The target is a CoA-binding protein from the Bacteroidota/Chlorobiota group.

Target sequence: MTLIEEMLQNTKTIAVIGAKKDEWEYAYKVPHYMTQHDYMVFPVNPKLEGIELFGQPVIDKVNRLIDPIDMVLIFRRPEFLNDHALEILQMAPKPKYVWFQLGIYNDTAAKLLEENGFKVVQNRCIMVEHANLQ

Starting minibinder: QSELSKVIDRLVEGALPALQKLAPGMSEEEMREAHRDFLENDMGDFVESILRLYQSGNASEEQIEEILQILYVFVAEQVYYKLNPEAKAAAQ

The predicted pose of the binder on its target:
Amino acid sequence: MTLIEEMLQNTKTIAVIGAKKDEWEYAYKVPHYMTQHDYMVFPVNPKLEGIELFGQPVIDKVNRLIDPIDMVLIFRRPEFLNDHALEILQMAPKPKYVWFQLGIYNDTAAKLLEENGFKVVQNRCIMVEHANLQ
Amino acid sequence: QSELSKVIDRLVEGALPALQKLAPGMSEEEMREAHRDFLENDMGDFVESILRLYQSGNASEEQIEEILQILYVFVAEQVYYKLNPEAKAAAQ
């Protein structure tokens, strides 16, 4: 079983850092695809705090989520990922998985997370990987 | 022409309308060249994952097309930001 297979099979809840509200945006469409395939999505974006997306209120920081989260999926430019890794380290209970979406690569953040027990995938489209497994 | 090259051609052509909206002053030749360069040099693993999607038989042609429509916007935006780094900084 590959890491990607493990992550997709063992995840039910996904916190999405950098979720977008507009339906034509990539960072809306990919999380929406996941909701259509039995994943529950918790949107995180400080610019959108207070609105509802995917049946959940948008919150400003991932470590403020009270729901148990299996995977954190990130749609932010690589230069922001070190800060998000620190936020993820503060989550309780801790997720098992972190996914840096397609086009997003940061070895420093990935190594920090891996050293703290998270399993990390970088620069892959979760929607395409999910479709390949169906 | 290789199967990987066919996937790249499709992604290049599919992303043109989105890049044309972002950069209306670019010629189609410039847009194709920029998309191809990006996909060939920066996105090899992604292009291979699309090829596997076609080869696996797990998704119908209709499902693949729906997925690609989402991805064309991503491709066009990445090419646009590669060519216009100042616009990239402003977009976040």

All structures and binding effects described here are computed predictions, and none is an experimental measurement.

## Mutant 1

The starting sequence receives D45E+F46L+N58K+L71V. Beforehand, D45 has no stable partner, F46 rests on target L102 and L71 on target M127. Loop residue N58 touches target Q134 and hydrogen-bonds to the backbone of target N132.

Computed binding goes up, and this mutant becomes the parent sequence. E45 forms a salt bridge with target R124 and L46 stays on L102, while K58 loses the hydrogen bond and V71 only grazes the target. Binder S49, V73 and F74 pick up target E129, Y26 and G103, respectively. Glutamate's longer reach may contribute, but no swap is tested alone.

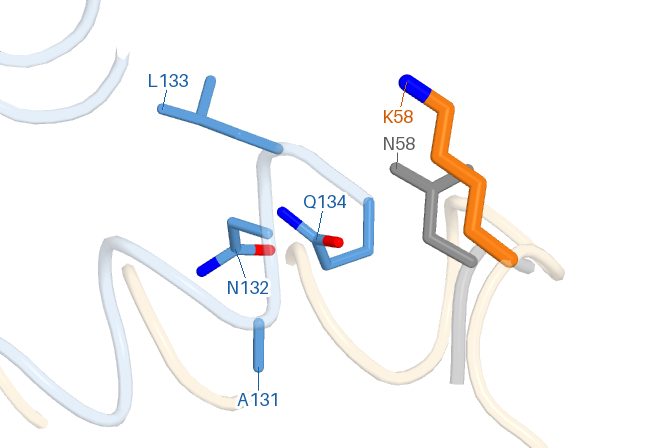
N58K beside target N132 and Q134, with the old side chain in gray, the new one in orange and the target's residues in blue. Only one of the repeated predictions is pictured each time, with dashes for its possible hydrogen bonds; the text counts only contacts that most of the models share.

## Mutant 2

In L53F+K58L+F74M+A89R, the outgoing L53 lies against target A131 and N132, K58 against Q134, and F74 against Y26, L102 and G103. A89 just brushes target R77.

Predicted binding is much weaker. F53 stops packing against N132, M74 trades G103 for target C125, and binder I70 and V73 leave Y26, although R89 now engages R77. Looser packing around Y26 or an ill-fitting ring at 53 could be responsible.

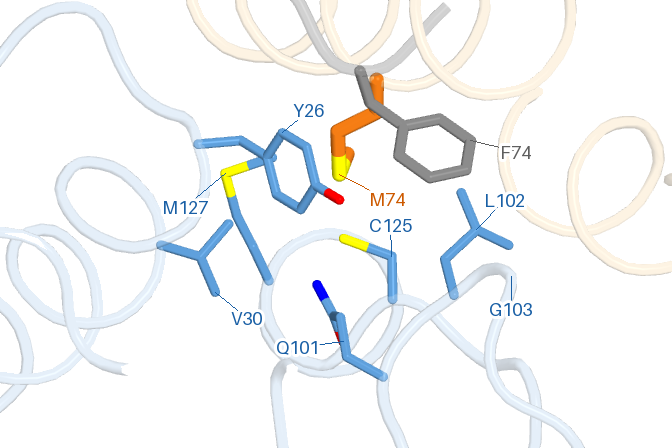
F74M among target Y26, L102, G103 and C125.

## Mutant 3

M43Q+F74M+K88Y replaces M43 and F74, which both touch target L102, and K88, whose backbone hydrogen-bonds to target R77.

The set is predicted to be neutral and is not kept. Q43 adds a hydrogen bond to target N123, Y88 packs against R77, and M74 holds target Y26 and L102 but not G103. Methionine seems a tolerable hydrophobic substitute here, unless the other swaps mask a cost.

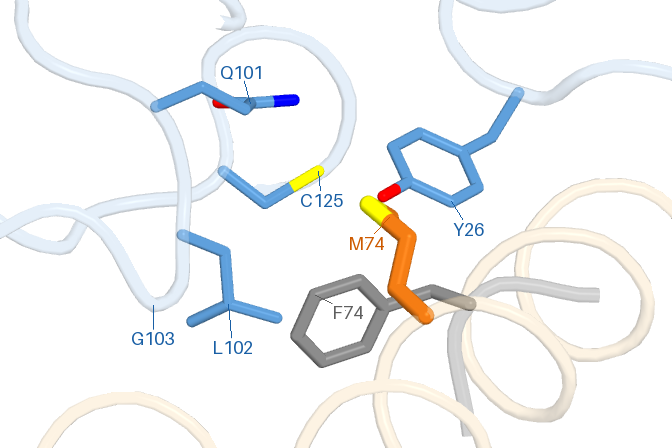
F74M next to target Y26, Q101 and L102.

## Mutant 4

The swaps are S49A+E62K+F74M. In the parent sequence, S49 hydrogen-bonds to target E129, E62 has no regular contact, and F74 covers target Y26, L102 and G103.

This mutant comes out behind in the prediction. Lacking a hydroxyl, A49 cannot bond to E129. M74 shifts from G103 to target C125, and binder V73 leaves Y26. Either the missing bond or the altered packing might account for the loss.

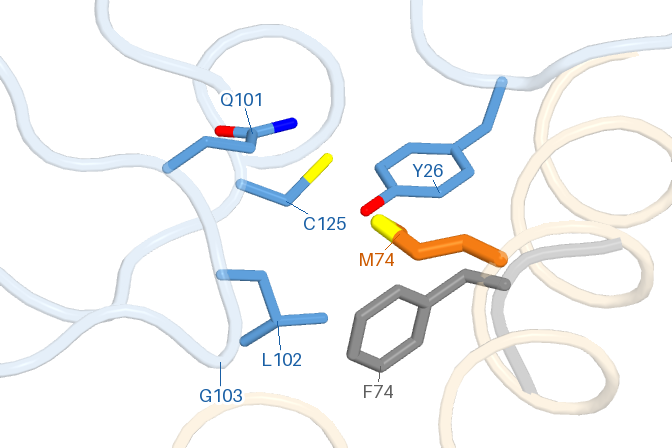
F74M with target Y26, L102 and C125.

## Mutant 5

L53V+K58E+I70V+K88V alters the binder's partners for target A131 and N132 (L53), Q134 (K58), Y26, K29 and M127 (I70), and R77 (K88).

Computed binding goes down sharply. Every new residue retains the old partners, so the contacts do not explain it. The shorter valines at 53 and 70 may fill their sites less snugly, or the charge reversal at 58 may be costly.

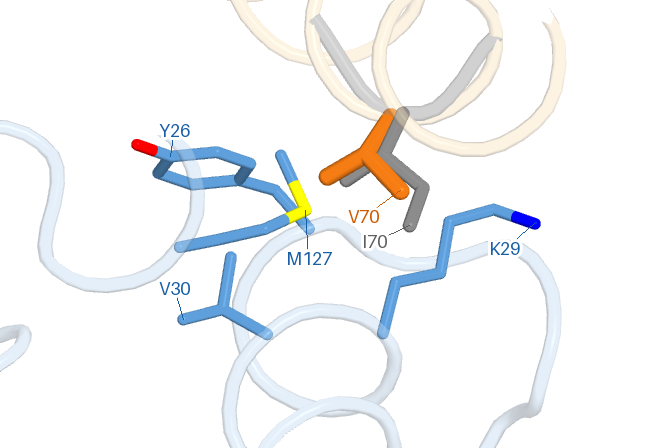
I70V facing target Y26, K29, V30 and M127.

## Mutant 6

Next is V47A+R52E+F74E. V47 has no lasting target contact, R52 sits near the similarly positive target R124, and F74 lies on target Y26, L102 and G103.

Predicted binding is about level, and the parent sequence stays. E52 packs against target N132, while E74 keeps only Y26. Relief of repulsion, along with new hydrogen bonds from binder D42 and Q78 to target N123 and L102, may offset the lost ring.

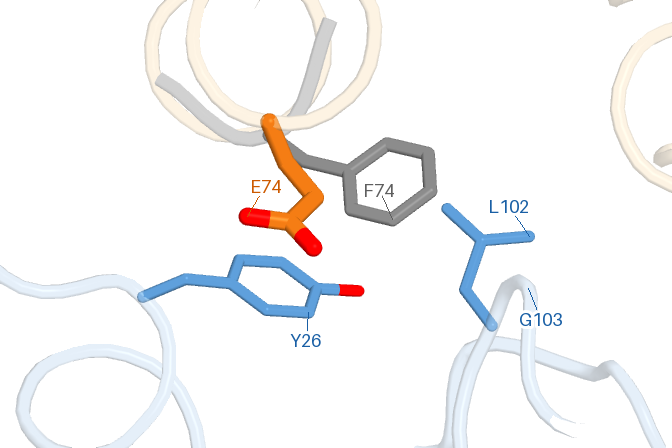
F74E near target Y26, L102 and G103.

## Mutant 7

S49Q+R52N+F74Y changes the serine bonded to target E129, the arginine near target R124 and the ring on target Y26 and L102.

The prediction is a tie, so the swaps are dropped. Q49 keeps the E129 bond, spreads over target R124 and V128, and bonds to the backbone of target C125. Y74 bonds to the L102 backbone. These polar groups must shed water to pair up, which may cancel their benefit.

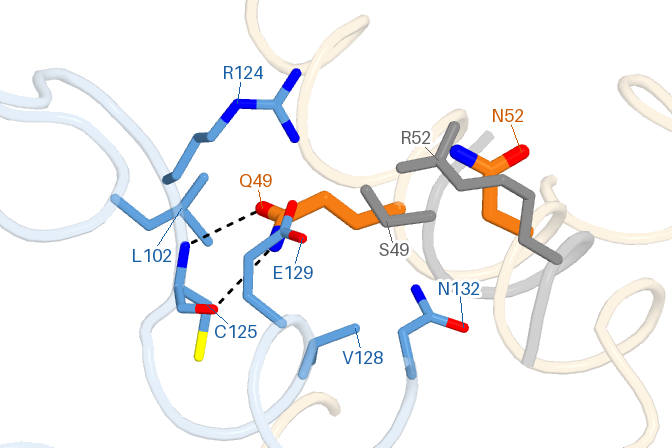
S49Q+R52N alongside target R124, C125, E129 and N132.

## Mutant 8

Before I50V+K58R+F74L, I50 only skims target V128, K58 leans on target Q134, and F74 meets target Y26, L102 and G103.

The combination is expected to hurt badly. R58 gains a hydrogen bond to the backbone of target N132, but L74 misses G103, and binder I70 and V73 both come off Y26. That pattern echoes mutant 2, though it does not identify the swap responsible.

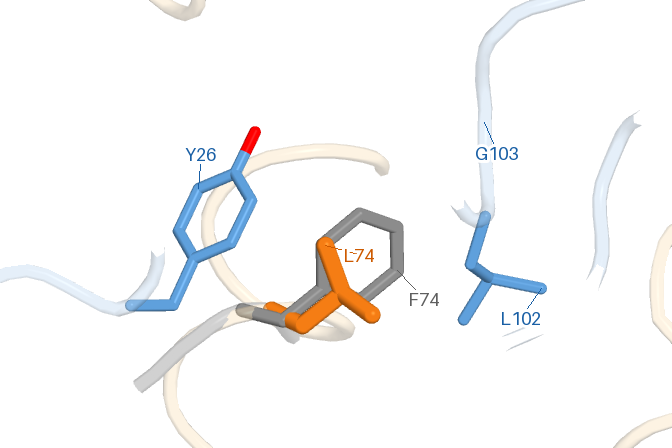
F74L against target Y26, L102 and G103.

## Mutant 9

S49R+I67W+Q92V replaces two hydrogen-bonding residues, S49 at target E129 and Q92 at target R77, as well as I67, which packs against target M127.

It is predicted to be strongly deleterious. R49 forms a salt bridge with E129, W67 extends to target Y33 and A131, and V92 moves to target R76. Binder L53 loses its backbone bond to target N132, suggesting that the bulkier side chains disturb how the helices sit.

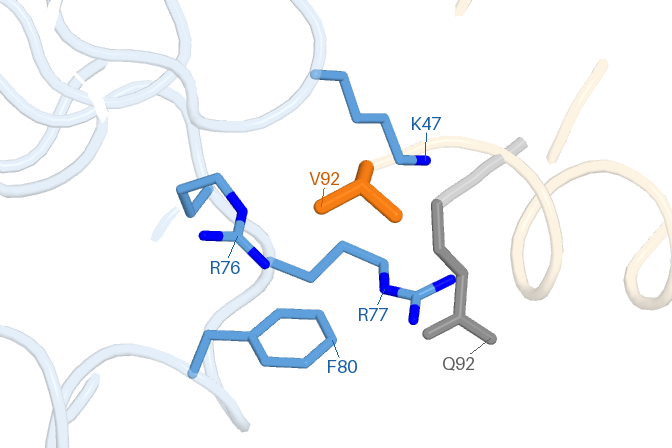
Q92V near target R76, R77 and F80.

## Mutant 10

This mutant carries A23M+S49Q+F74Q+K88Y. A23 has no consistent partner, S49 bonds to target E129, F74 spans target Y26, L102 and G103, and the K88 backbone bonds to target R77.

It finishes far behind the parent sequence in the prediction. Q49 again broadens its contacts and Q74 hydrogen-bonds to Y26, while Y88 packs against R77 without the backbone bond. S49Q, K88Y and a polar residue at 74 have each appeared in neutral mutants, so the cause is unclear.

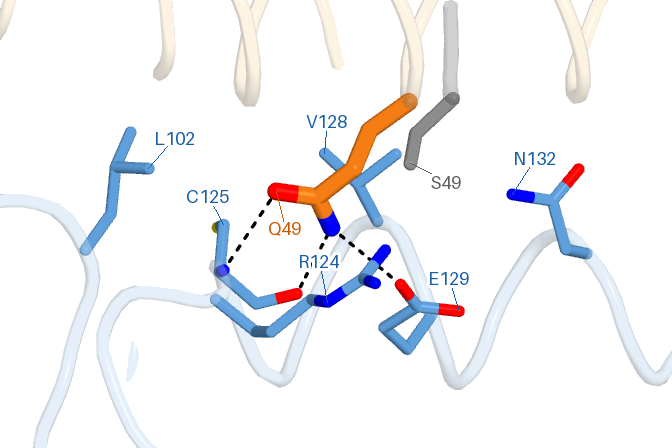
S49Q among target R124, C125, V128 and E129.

## Mutant 11

S49M+R52E+I67V+E77S acts on S49, bonded to target E129, and I67, resting on target M127. It also replaces R52 and E77, which sit near like charges on target R124 and E25.

Predicted binding is far weaker. Both repulsions disappear, but M49 packs without hydrogen bonds to target E129 or N132, and V67 offers M127 a smaller side chain. Those losses plausibly outweigh any electrostatic relief.

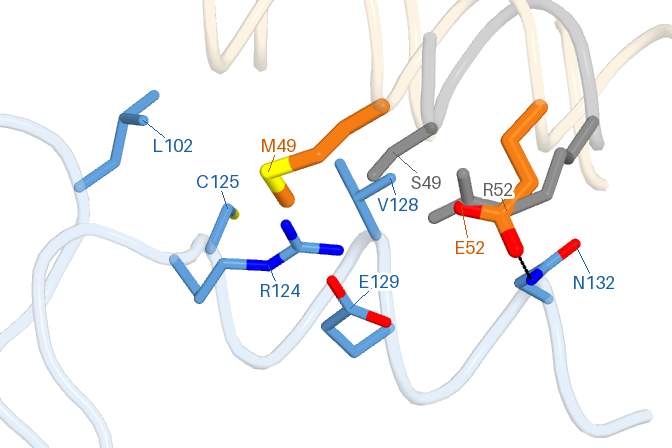
S49M+R52E beside target R124, V128, E129 and N132.

## Mutant 12

Q20R+E45D+K58N changes Q20, which lacks a steady contact, and restores the starting residues at E45, paired with target R124, and K58, next to target Q134.

Computed binding hardly moves, and the parent sequence is retained. D45 touches R124 without a salt bridge, and N58 still meets Q134. The bridge therefore looks dispensable, which hints that F46L or L71V matters in mutant 1.

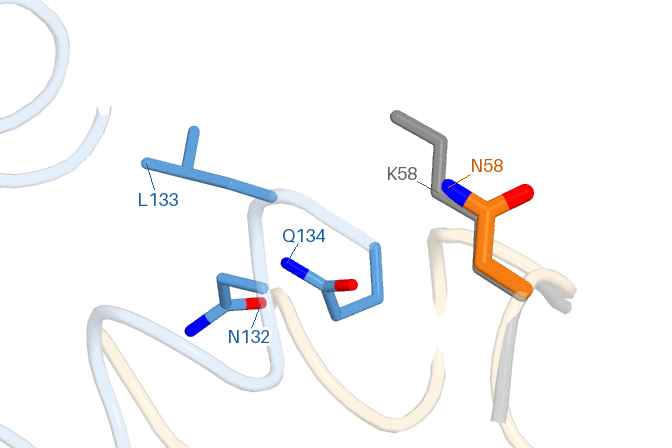
K58N by target N132, L133 and Q134.

## Mutant 13

E45R+L46F+L53D falls entirely on binder helix 2, where E45 pairs with target R124, L46 contacts target L102, and L53 lies on target A131 and N132.

Computed binding drops steeply. The binder cannot be placed reliably, so there are no new contacts to read. On chemical grounds, R45 would face another positive charge and D53 would bring a carboxylate into a packed site, and either could be disruptive.

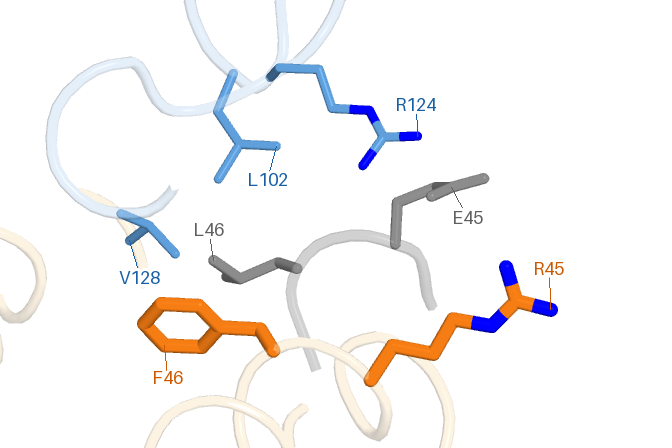
E45R+L46F with target L102, R124 and V128.

## Mutant 14

With F74I+E77F+A89W, the binder gives up the ring on target Y26, L102 and G103, a glutamate near target E25, and an alanine that scarcely reaches target R77.

The predicted effect is neutral, and nothing is carried forward. I74 holds only Y26, but F77 packs against target W24, E25 and Y26, and binder A18, K21 and L22 also meet W24. This new patch may compensate for the smaller footprint at 74.

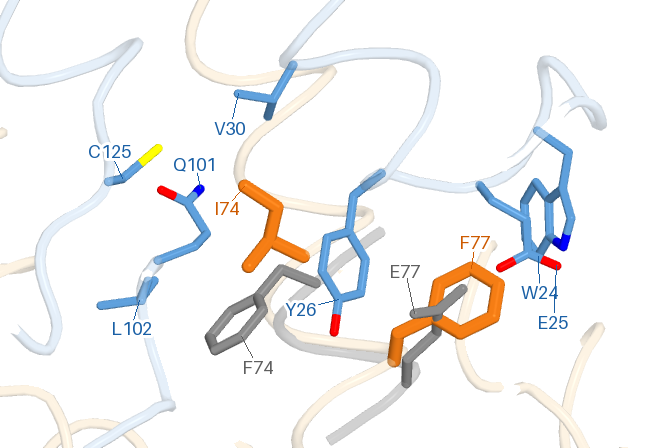
F74I+E77F around target W24, E25, Y26 and L102.

## Mutant 15

Here the swaps are S49N+R52Q+K58E+I70L. S49 bonds to target E129, R52 neighbors target R124, K58 touches target Q134, and I70 sits among target Y26, K29 and M127.

The mutant comes out a long way behind in the prediction. N49 preserves the hydrogen bonds and Q52 meets target N132, but L70 and binder V73 lose Y26. Isoleucine's shape may matter at 70, although K58E is also present, as it is in mutant 5.

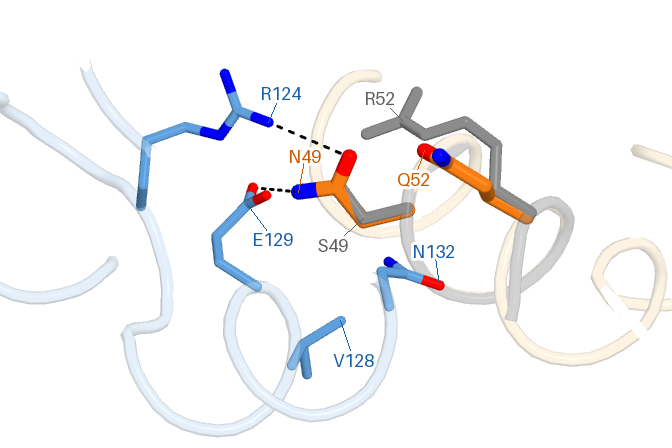
S49N+R52Q opposite target R124, V128, E129 and N132.

## Mutant 16

L46A+L53F+Q92N exchanges the leucine on target L102, the leucine on target A131 and N132, and the terminal glutamine on target R77.

These swaps are expected to hurt considerably. A46 hardly reaches L102, and F53 again loses packing against N132. N92 gains hydrogen bonds to the backbone of target G18 and F75, but these apparently cannot make up for poorer packing along helix 2.

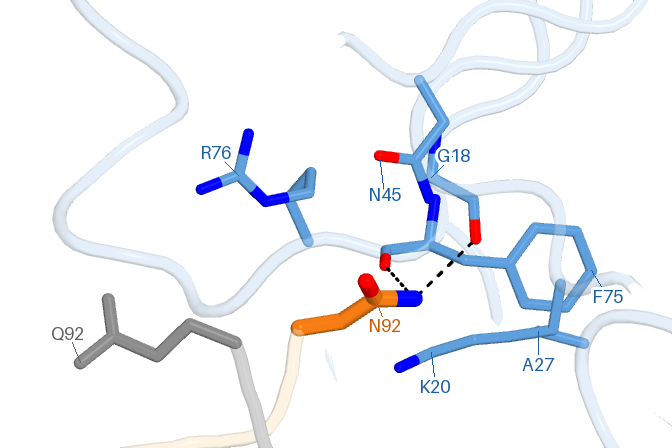
Q92N near target G18, K20, F75 and R76, with the old binder overlaid on the new pose.

## Mutant 17

In I50L+E77T+Q92T, the original I50 lightly touches target V128, E77 lies near target E25, and Q92 both packs against and bonds to target R77.

Predicted binding is essentially unchanged, so the parent sequence stands. L50 settles onto V128, T77 has no stable partner, and T92 keeps just the hydrogen bond. Small gains and losses probably balance.

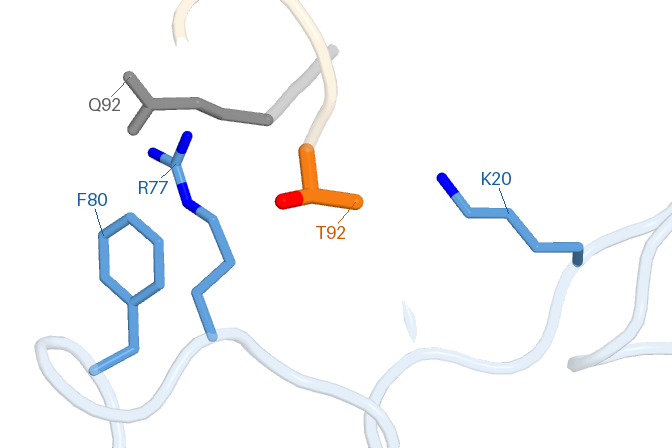
Q92T beside target K20, R77 and F80.

## Mutant 18

R52T+F74V+Q92D replaces R52 near target R124, F74 on target Y26, L102 and G103, and Q92 on target R77.

The prediction is for much weaker binding. T52 touches target N132 and D92 forms a salt bridge with target R76, while V74 loses G103 and binder V73 leaves Y26. Similar losses are tolerated in mutant 6, so the contacts alone do not explain the drop.

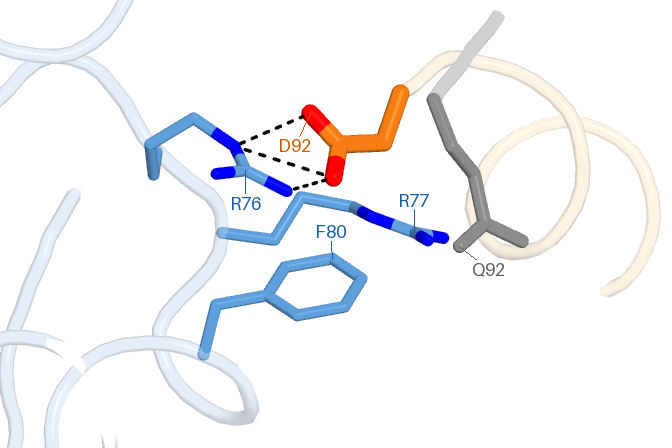
Q92D with target R76, R77 and F80.

## Mutant 19

D42E+A59K+K88Y changes two residues without steady target contacts, D42 and A59, together with K88, whose backbone bonds to target R77.

The set is predicted to be beneficial and is carried forward. K59 reaches from the loop to pack against target A131, and Y88 adds packing on R77 while keeping the backbone bond. E42 remains unpartnered. An aromatic ring suits arginine's flat, charged group, but K88Y also occurs in mutants 3 and 10 without a gain, so it cannot take the credit alone.

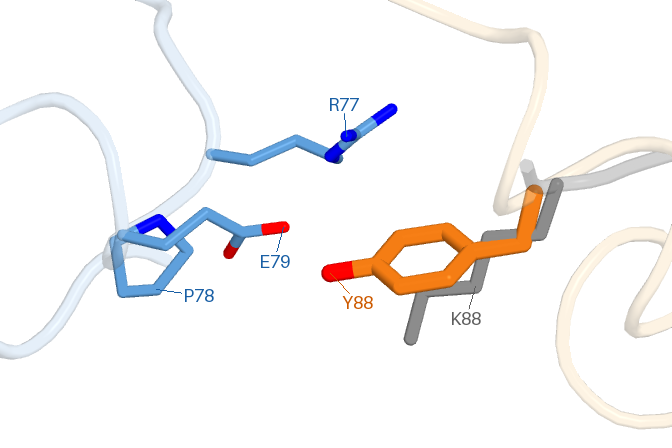
K88Y next to target R77, P78 and E79.

## What the predictions favor

The best design is mutant 19, which carries D42E+D45E+F46L+N58K+A59K+L71V+K88Y relative to the start and has far stronger predicted binding than that sequence.

Final minibinder: QSELSKVIDRLVEGALPALQKLAPGMSEEEMREAHRDFLENEMGELVESILRLYQSGKKSEEQIEEILQIVYVFVAEQVYYKLNPEAYAAAQ

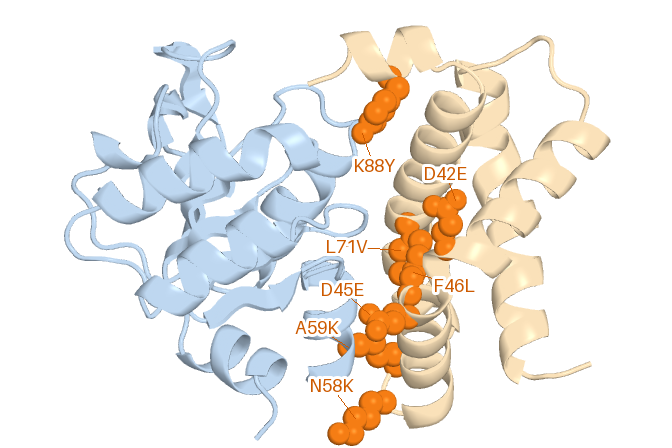
The final complex, with the target in pale blue, the binder in pale orange and the side chains that differ from the start as orange spheres.

The predictions favor well-fitted hydrophobic side chains on binder helices 2 and 3. M43 and L46 cover target L102, L53 covers target A131 and N132, and I67, I70 and V73 cover the target patch formed by M127, Y26 and K29. Every mutant that alters L53, I67 or I70 is predicted to bind much more weakly. Other swaps always accompany them, but enlarging, shrinking or reshaping these residues is best avoided, as is a charge at 53. F74 links target Y26, L102 and G103; some combinations tolerate its replacement, but none improves on it.

Among the binder's polar positions, the predictions support serine at 49 to hydrogen-bond with target E129, an acidic residue at 45 facing target R124, and lysine or asparagine at 58. Mutants lacking a neutral hydrogen-bonding side chain at 49 all fall behind. At the edges, the favored combination puts K59 on target A131 and Y88 on target R77. Extra polar contacts at binder position 92 and removal of like charges at 52 or 77 bring no net predicted gain in the combinations tried, so preserving the central packing comes first.